Researcher: The target is an ANTAR domain-containing response regulator from Pseudomonadota, with this sequence: QKPDIVLIDVADPSRDVLEELALVSGPMERPVAMFVDESDGALTRAAIEAGVSAYVVAGLTANRIKPVLDAAIARFHMMRKMRMELAETRRALEERKMIDRAKGIVMRAKGIGEDEAYALLRRAAMDQGRRLAEVAQALVTAAELLK

The starting design is a 70-residue minibinder: QRIRIWFISRERDSSPETIRRAKEIGQEIARQLNVDEAIALVPHDGKLRAFAVRSDGDPDDAELIGEFDL

A model of the two together, with the target as the first chain:
């Protein structure tokens, strides 16, 4: 079952209970708001570190849900966007590293300089209709098999 | 248009009050998001009970539409 939103209403949770509830609610996949009757700074930090989108020291009531819900949804989307941007940055870094390795392989195999090796990789990518990183990965993989 | 809302309450699971609150909150969320219905998922005896809560009308009339394992 895949909820769109999770609302947690617990009167006085222990740290272990709070962390378990946060984990099972799936805060990386949907907004999670926790409402508790009593808390302290350590519990607040634990909830935030577990990824909950809102942590409120007040019982869950219908008439107070709107501002909490709006904030939780906004925070969830902001954090999701930041995680996606980090993942893209990591992918770009890995692609750059792969292209650098492929250049080294071509340089050694053909006895040519870096600029020439890069030009060859770009030409191969263009001829094959593939991204440079994909051609580089294929070359690195093939070189590993031949060593 | 529906939105599924999981209500988790370890100290208040299965109480009539907890179920009533879940239905009221579900209705309010459906109204705020301008959707016709909220599916309130309330823990009960190790499972999730699903209540279909309309954005209009009396939330206490919300119908139990099923139970699911966690």
């Amino acid at each position: 079952q895949k909820p769109d939103i999770v609302l947690i209403d617990v009167a006085d949770p222990s740290r272990d209970v709070l962390e378990e509830l946060a984990l099972v609610s799936g805060p990386m996949e949907r907004p999670v708001a926790m409402f508790v009757d009593e808390s302290d700074g350590a519990l607040t930090r634990a909830a935030i570190e577990a990824g909950v989108s809102a942590y409120v020291v007040a019982g869950l009531t219908a008439n107070r849900i709107k501002p909490v819900l709006d904030a939780a949804i906004a925070r969830f989307h902001m954090m999701r966007k930041m995680r996606m941007e980090l993942a893209e940055t990591r992918r770009a870094l890995e692609e750059r590293k792969m292209i650098d390795r492929a250049k080294g392989i071509v340089m050694r195999a053909k006895g040519i300089g870096e600029d020439e090796a890069y030009a060859l990789l770009r030409r191969a990518a263009m001829d094959q209709g593939r991204r440079l990183a994909e051609v580089a990965q294929a070359l690195v993989t093939a070189a590993e098999l031949l060593k | 248009q529906r939105i599924r809302i999981w209500f988790i309450s370890r100290e208040r699971d299965s109480s009539p009050e907890t179920i009533r609150r879940a239905k009221e909150i579900g209705q309010e969320i459906a109204r705020q998001l301008n959707v016709d219905e909220a599916i309130a998922l309330v823990p009960h005896d190790g499972k999730l009970r699903a209540f279909a809560v309309r954005s209009d009308g009396d939330p206490d009339d919300a119908e139990l539409i099923g139970e699911f394992d966690l």

How does it sit?

Modeller: Its first strand pairs with a target strand, with binder R4, W6 and I8 making backbone hydrogen bonds along target D4 to D9. Binder W6 and I8 cover target V6 on one face, while F7 and the helix residue I29 meet target L7 on the other. Every structure here is computed, and every gain or loss is an estimate rather than a measurement.

Researcher: Tell me if swapping binder R to K at position 4 and I to K at position 29 compromises binding.

Modeller: Yes, predicted binding is compromised, and the variant has no reliable placement. R4 hydrogen-bonds to the backbone of target K2 and D4, and I29 rests against L7. Lysine offers fewer hydrogen bonds than arginine and suits a leucine neighbour poorly, so either swap could be responsible.

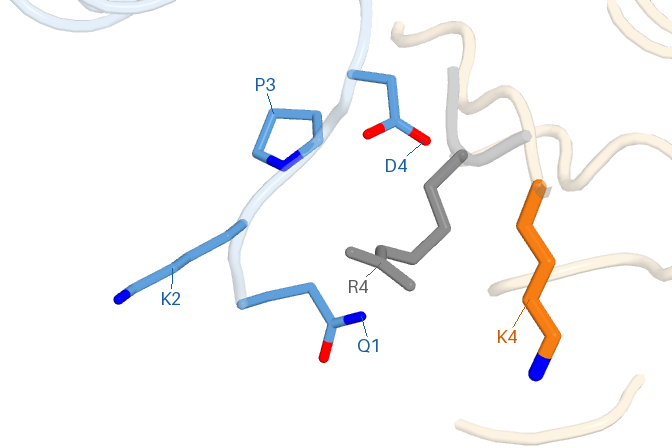
R to K at position 4, overlaid on the earlier pose near target K2 and D4, with the old side chain gray, the new one orange and the target's residues blue. Throughout, dashed lines are the polar contacts of just the one model drawn; some don't hold up in repeat predictions, and the text doesn't count them.

Researcher: Assess whether I to A at position 8, in the pairing strand, is likely to gain or lose affinity.

Modeller: Likely to lose affinity, with no dependable pose. Alanine can make the same backbone bonds, so the probable cost is the hydrophobic bulk that covers target V6 and I8.

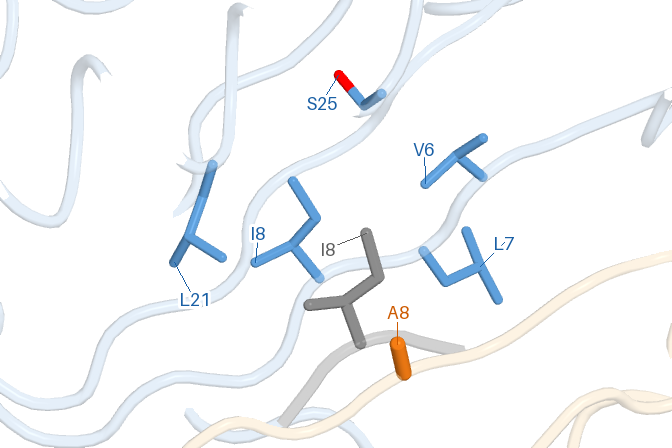
I to A at position 8, overlaid on the earlier pose near target V6, L7 and I8.

Researcher: Does W to Y at position 6, with F to R at position 7, reduce binding?

Modeller: Yes, it reduces predicted binding and leaves the docking uncertain. The swaps shrink the ring over target P3 and V6 and bring a charge to where F7 meets target L7 and L60. Both faces of the strand may suffer.

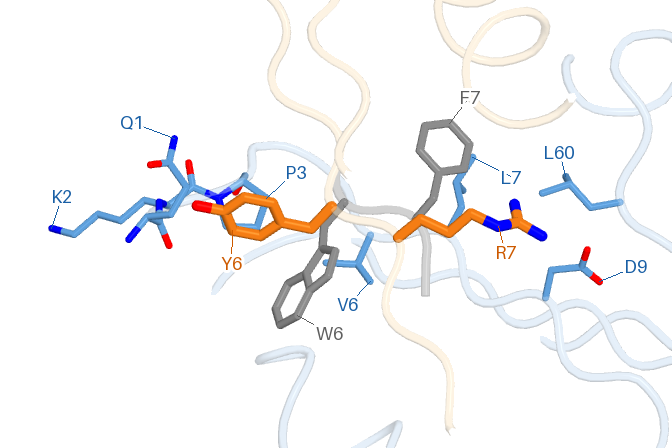
W to Y at position 6 and F to R at position 7, overlaid on the earlier pose near target P3, V6, L7 and L60.

Researcher: Tell me whether W to F at position 6 alone gains or loses affinity.

Modeller: It loses predicted affinity, and no convincing complex forms. Phenylalanine is still aromatic, which suggests that target P3 and V6 need tryptophan's broader double ring.

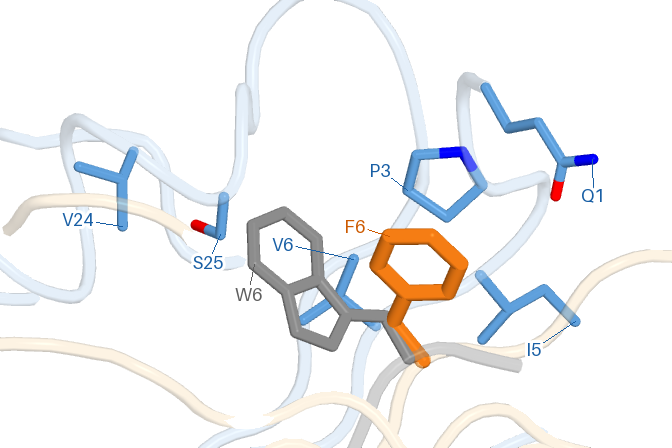
W to F at position 6, near target P3, I5 and V6.

Researcher: Evaluate W to M at position 6: better binder, worse binder, or equivalent?

Modeller: A worse binder by prediction, with its position unresolved. Methionine is hydrophobic and flexible, but presumably too slender to replace a flat ring over target P3 and V6.

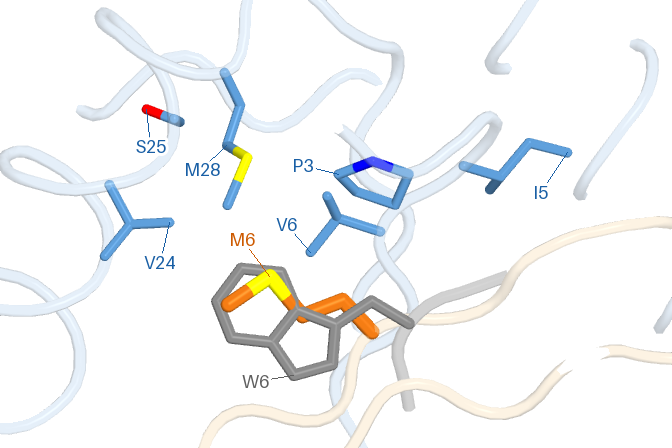
W to M at position 6, near target P3, V6 and V24.

Researcher: Determine whether binding rises after W to F at position 6 plus R to Y at position 21, in the first helix.

Modeller: No, computed binding falls, and the pose is unreliable. Binder R21 has no lasting contact with the target, and tyrosine there does not rescue a swap that already loses alone.

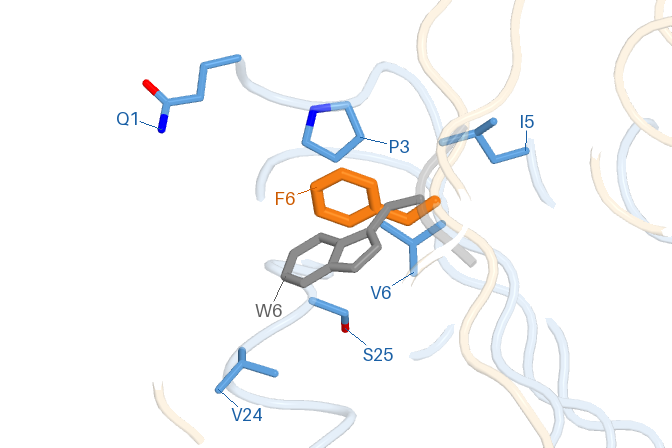
W to F at position 6, near target P3, V6 and V24.

Researcher: Tell me if F to V at position 7, with R to I at position 21, compromises binding.

Modeller: Yes, it is predicted to, and the binder finds no clear seat. Valine suits a strand but may be too short to span target L7 and L60 as F7 does. The helix swap could also contribute.

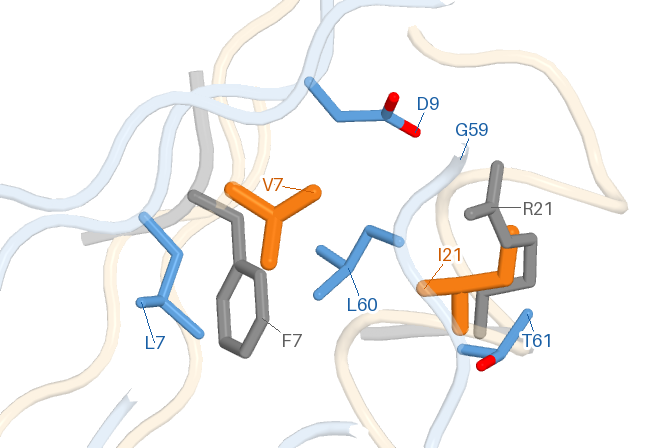
F to V at position 7 and R to I at position 21, overlaid on the earlier pose near target L7 and L60.

Researcher: Assess the likely effect on affinity of F to I at position 7 with R to P at position 21.

Modeller: A likely loss, with no trustworthy pose. Isoleucine lacks the ring that meets target L7 and L60, and proline can disrupt a helix, so the cause is ambiguous.

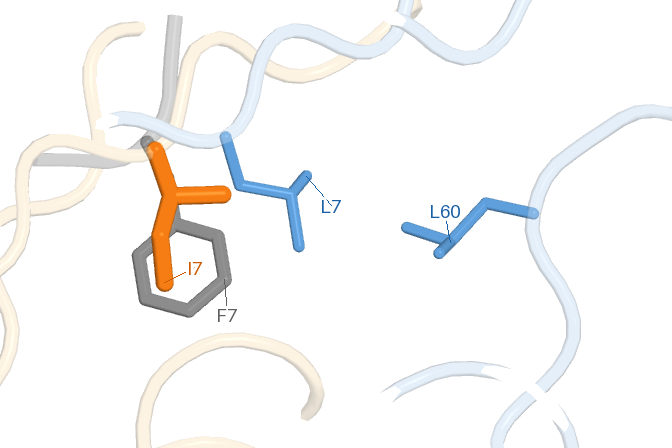
F to I at position 7, near target L7 and L60.

Researcher: Does R to V at position 4, with W to M at position 6, reduce binding?

Modeller: Yes, modelled binding drops and the placement is doubtful. Valine has no polar side chain for the region around target K2 and D4, but methionine already loses alone, so this says little about position 4.

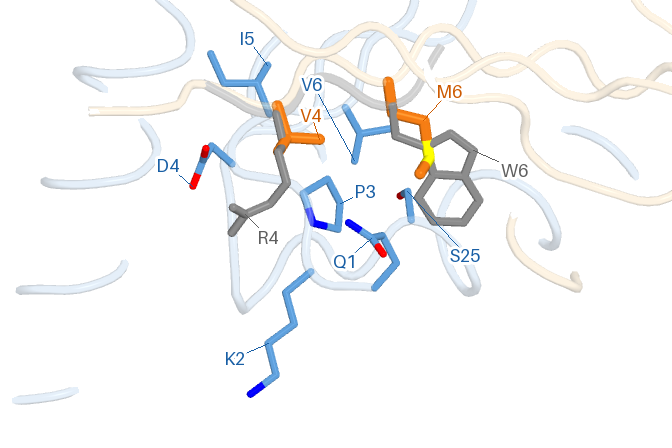
R to V at position 4 and W to M at position 6, overlaid on the earlier pose near target K2, P3, D4 and V6.

Researcher: Tell me whether I to V at position 5, in the strand, with Q to K at position 32, in the helix, gains or loses affinity.

Modeller: It loses computed affinity and does not dock convincingly. Binder I5 only grazes target I5 and L7, and Q32 brushes target I65 and K66. A lysine near K66 might be repelled, though these light contacts settle little.

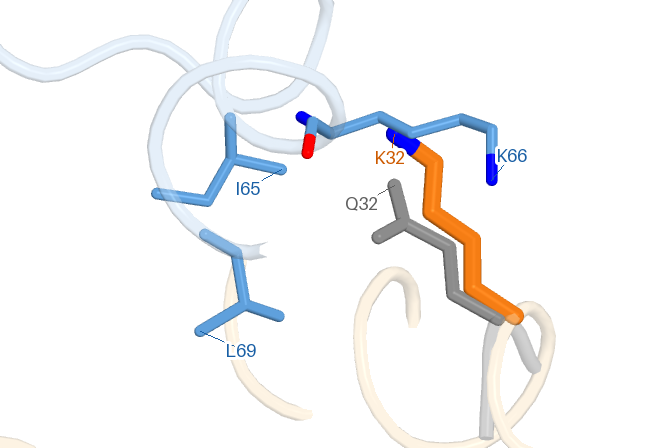
Q to K at position 32, overlaid on the earlier pose near target I65, K66 and L69.

Researcher: Evaluate W to E at position 6: better, worse, or equivalent?

Modeller: Worse, by prediction, with no settled pose. Glutamate brings a charge to nonpolar target P3 and V6 and, like the other replacements, probably covers too little of them. The working design is still the starting one.

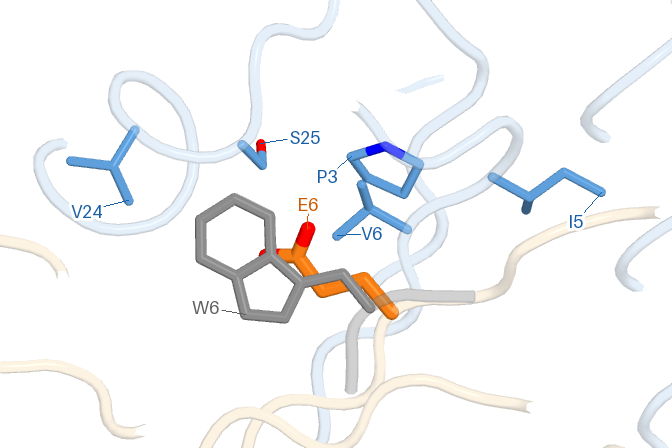
W to E at position 6, near target P3, I5 and V6.

Researcher: Determine whether binding rises after I to V at position 5 with F to Y at position 68, in the fourth strand.

Modeller: Yes, predicted binding rises greatly, and this becomes the working design. V5 grazes target I5 and L7 as isoleucine did. Y68 brushes target Q1, where phenylalanine had no steady contact, and binder E28 now rests against target A62. These small changes hardly explain such a gain, and neither swap is tested alone.

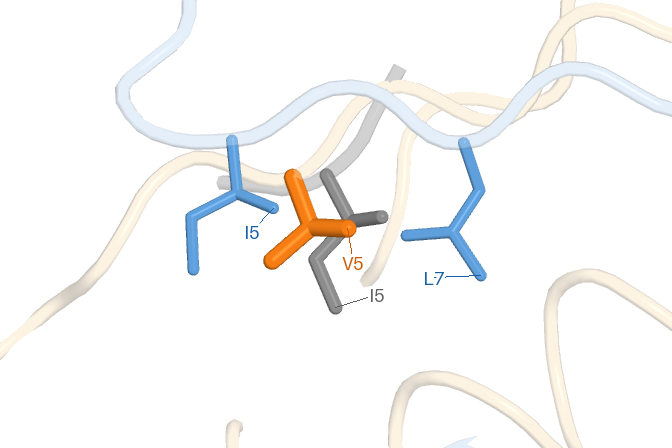
I to V at position 5, near target I5 and L7.

Researcher: From there, tell me if R to K at position 4, with V to F at position 5, compromises binding.

Modeller: Yes, severely, in the prediction. K4 keeps the backbone pairing but loses arginine's salt bridge to target D4 and its hydrogen bond to K2. F5 only skims target P3 and I5, and binder F7 loses target L7, perhaps displaced by the added bulk. New contacts from binder E28 to target I65 and from Y68 to Q1 do not compensate.

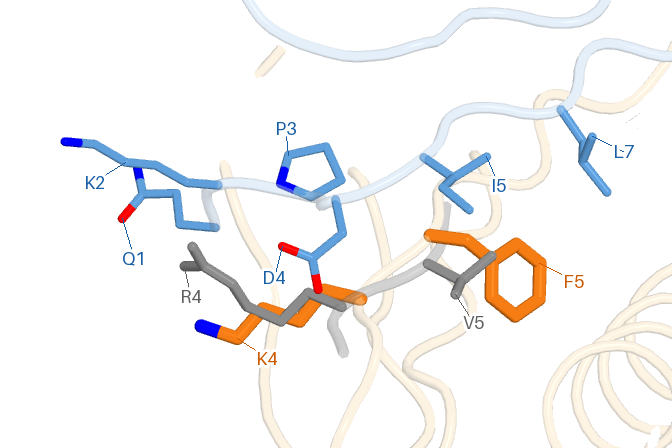
R to K at position 4 and V to F at position 5, near target K2, D4, I5 and L7.

Researcher: Assess whether W to F at position 6, with R to M at position 10, is likely to gain or lose affinity.

Modeller: Likely to lose it, and the binder docks differently. In the working design, R10 pairs with target D9, lies against V10 and V17, and forms a salt bridge with E20. M10 instead lands by target K2 to D4, while F6 leaves P3 and V6 for L7 and L60. The old side chains may help hold the strand in register.

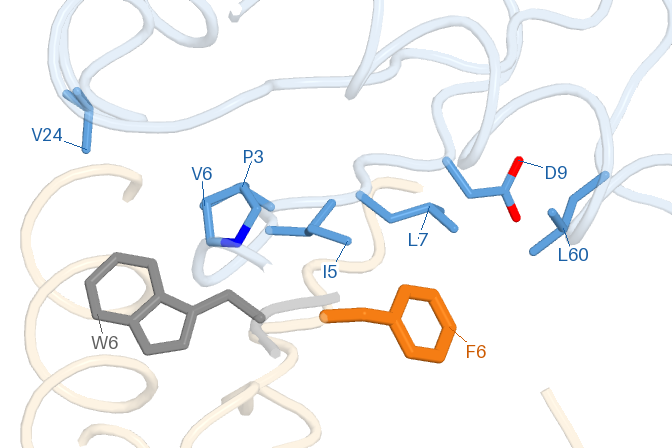
W to F at position 6, near target P3, V6, L7 and L60.

Researcher: Does F to R at position 7, with L to K at position 33, reduce binding?

Modeller: Yes, predicted binding falls sharply, leaving no credible pose. F7 lies against target L7 and D9, and the helix residue L33 against target L69. Charges probably suit those leucines poorly, even with D9 nearby.

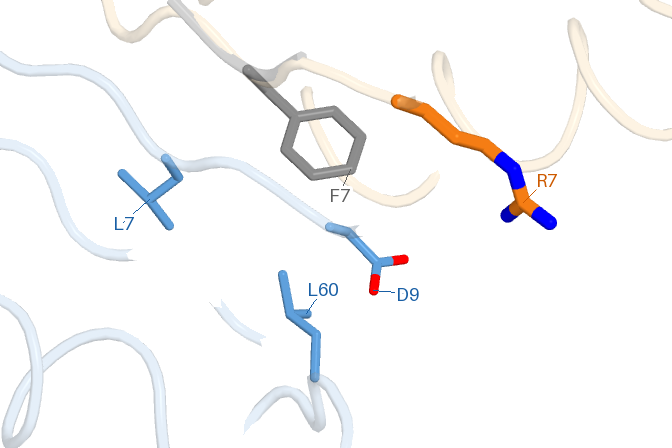
F to R at position 7, overlaid on the earlier pose near target L7, D9 and L60.

Researcher: Tell me whether I to M at position 3, just before the strand, with F to M at position 7, gains or loses affinity.

Modeller: It loses a great deal of predicted affinity. M3 sits more closely against target D4 and I5 than isoleucine did, but M7 only glances off target L7 and D9. That points to the missing ring, without isolating it.

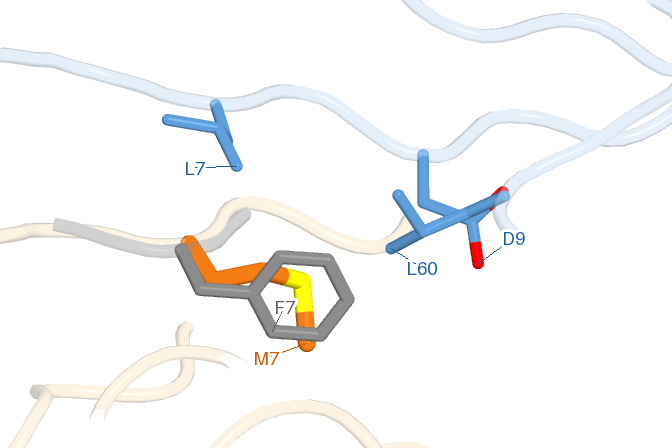
F to M at position 7, near target L7, D9 and L60.

Researcher: Evaluate R to L at position 10 with Q to R at position 32: better, worse, or equivalent?

Modeller: Far worse as modelled, with no dependable placement. Leucine cannot form the salt bridge to target E20. Q32 hydrogen-bonds to the backbone of target A62 and leans on I65, where a longer, charged arginine may fit badly.

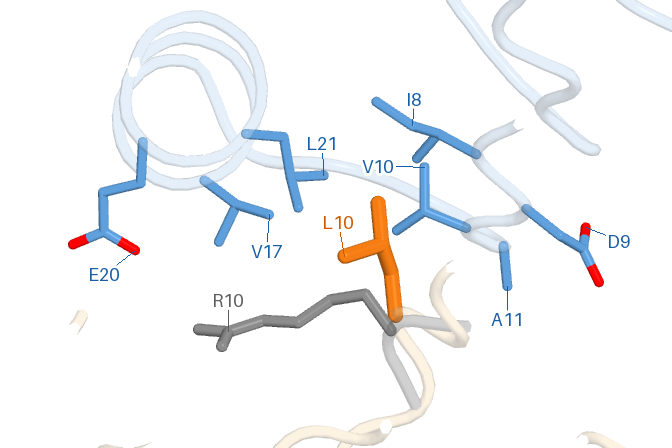
R to L at position 10, overlaid on the earlier pose near target V10, V17 and E20.

Researcher: Determine whether binding rises after D to E at position 45, in a loop.

Modeller: Yes, computed binding rises, and the swap joins the working design. Neither residue makes steady contact with the target, so the contacts do not explain it.

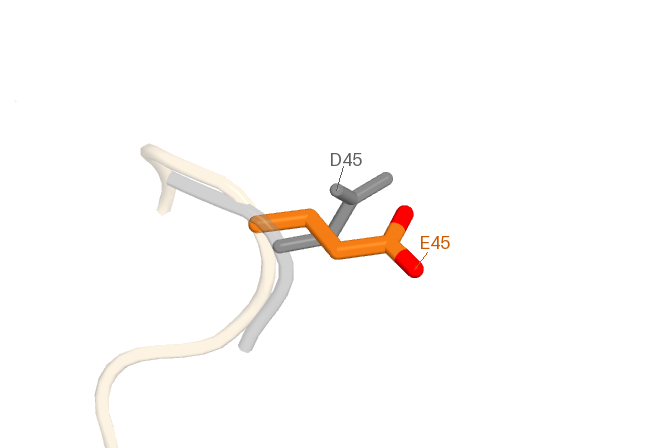
D to E at position 45, with no target residue close enough to draw.

Researcher: Tell me if E to P at position 11, with S to T at position 15, both in the loop after the pairing strand, compromises binding.

Modeller: It doesn't; it strengthens predicted binding, and both swaps are kept. Binder E11 sat near the like charge of target D9. P11 is neutral and lightly touches target A11, and binder R10 gains a backbone hydrogen bond to A11. Relieved repulsion and a stiffer loop are plausible causes. Position 15 stays clear of the target, though it could contribute indirectly.

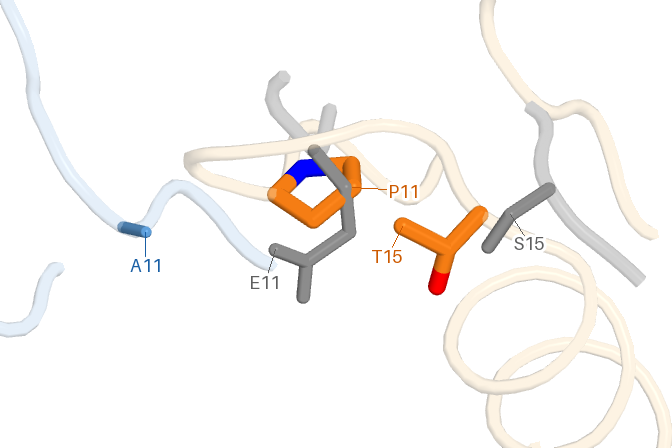
E to P at position 11 and S to T at position 15, with target A11.

Researcher: Which design is best overall?

Modeller: That one, carrying V5, P11, T15, E45 and Y68. It is predicted to bind far better than the start, with a confidently modelled interface. Its sequence is: QRIRVWFISRPRDSTPETIRRAKEIGQEIARQLNVDEAIALVPHEGKLRAFAVRSDGDPDDAELIGEYDL

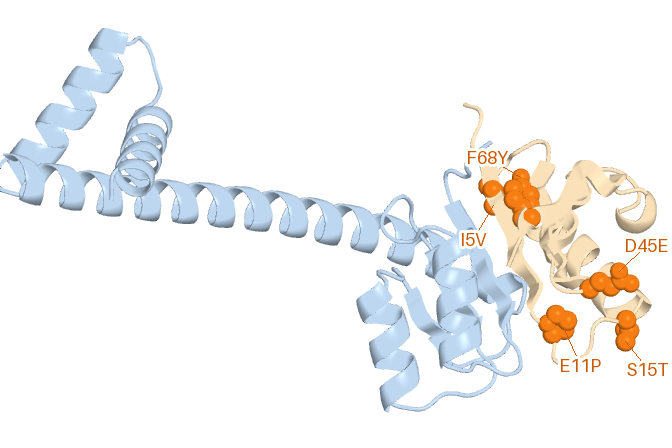
The final complex, with the target pale blue, the binder pale orange and the side chains that differ from the start as orange spheres.

Researcher: What does this target want from a binder?

Modeller: The predictions favor a strand paired along target D4 to A11, with tryptophan at binder position 6 over target P3 and V6, and isoleucine at 8 against target V6 and I8. Single swaps support both. Evidence from paired swaps favors phenylalanine at 7 against target L7 and L60, and arginines at 4 and 10 for salt bridges to target D4 and E20. Alongside, the favored helix offers hydrophobic I25, I29 and L33 to target L60, L7, I65 and L69, with neutral Q32 bonding to the target's backbone.

The predictions argue against shrinking positions 6 to 8 or putting charges against the hydrophobic patches. More tentatively, they disfavor a bulky residue at 5 and an acid at 11, beside target D9.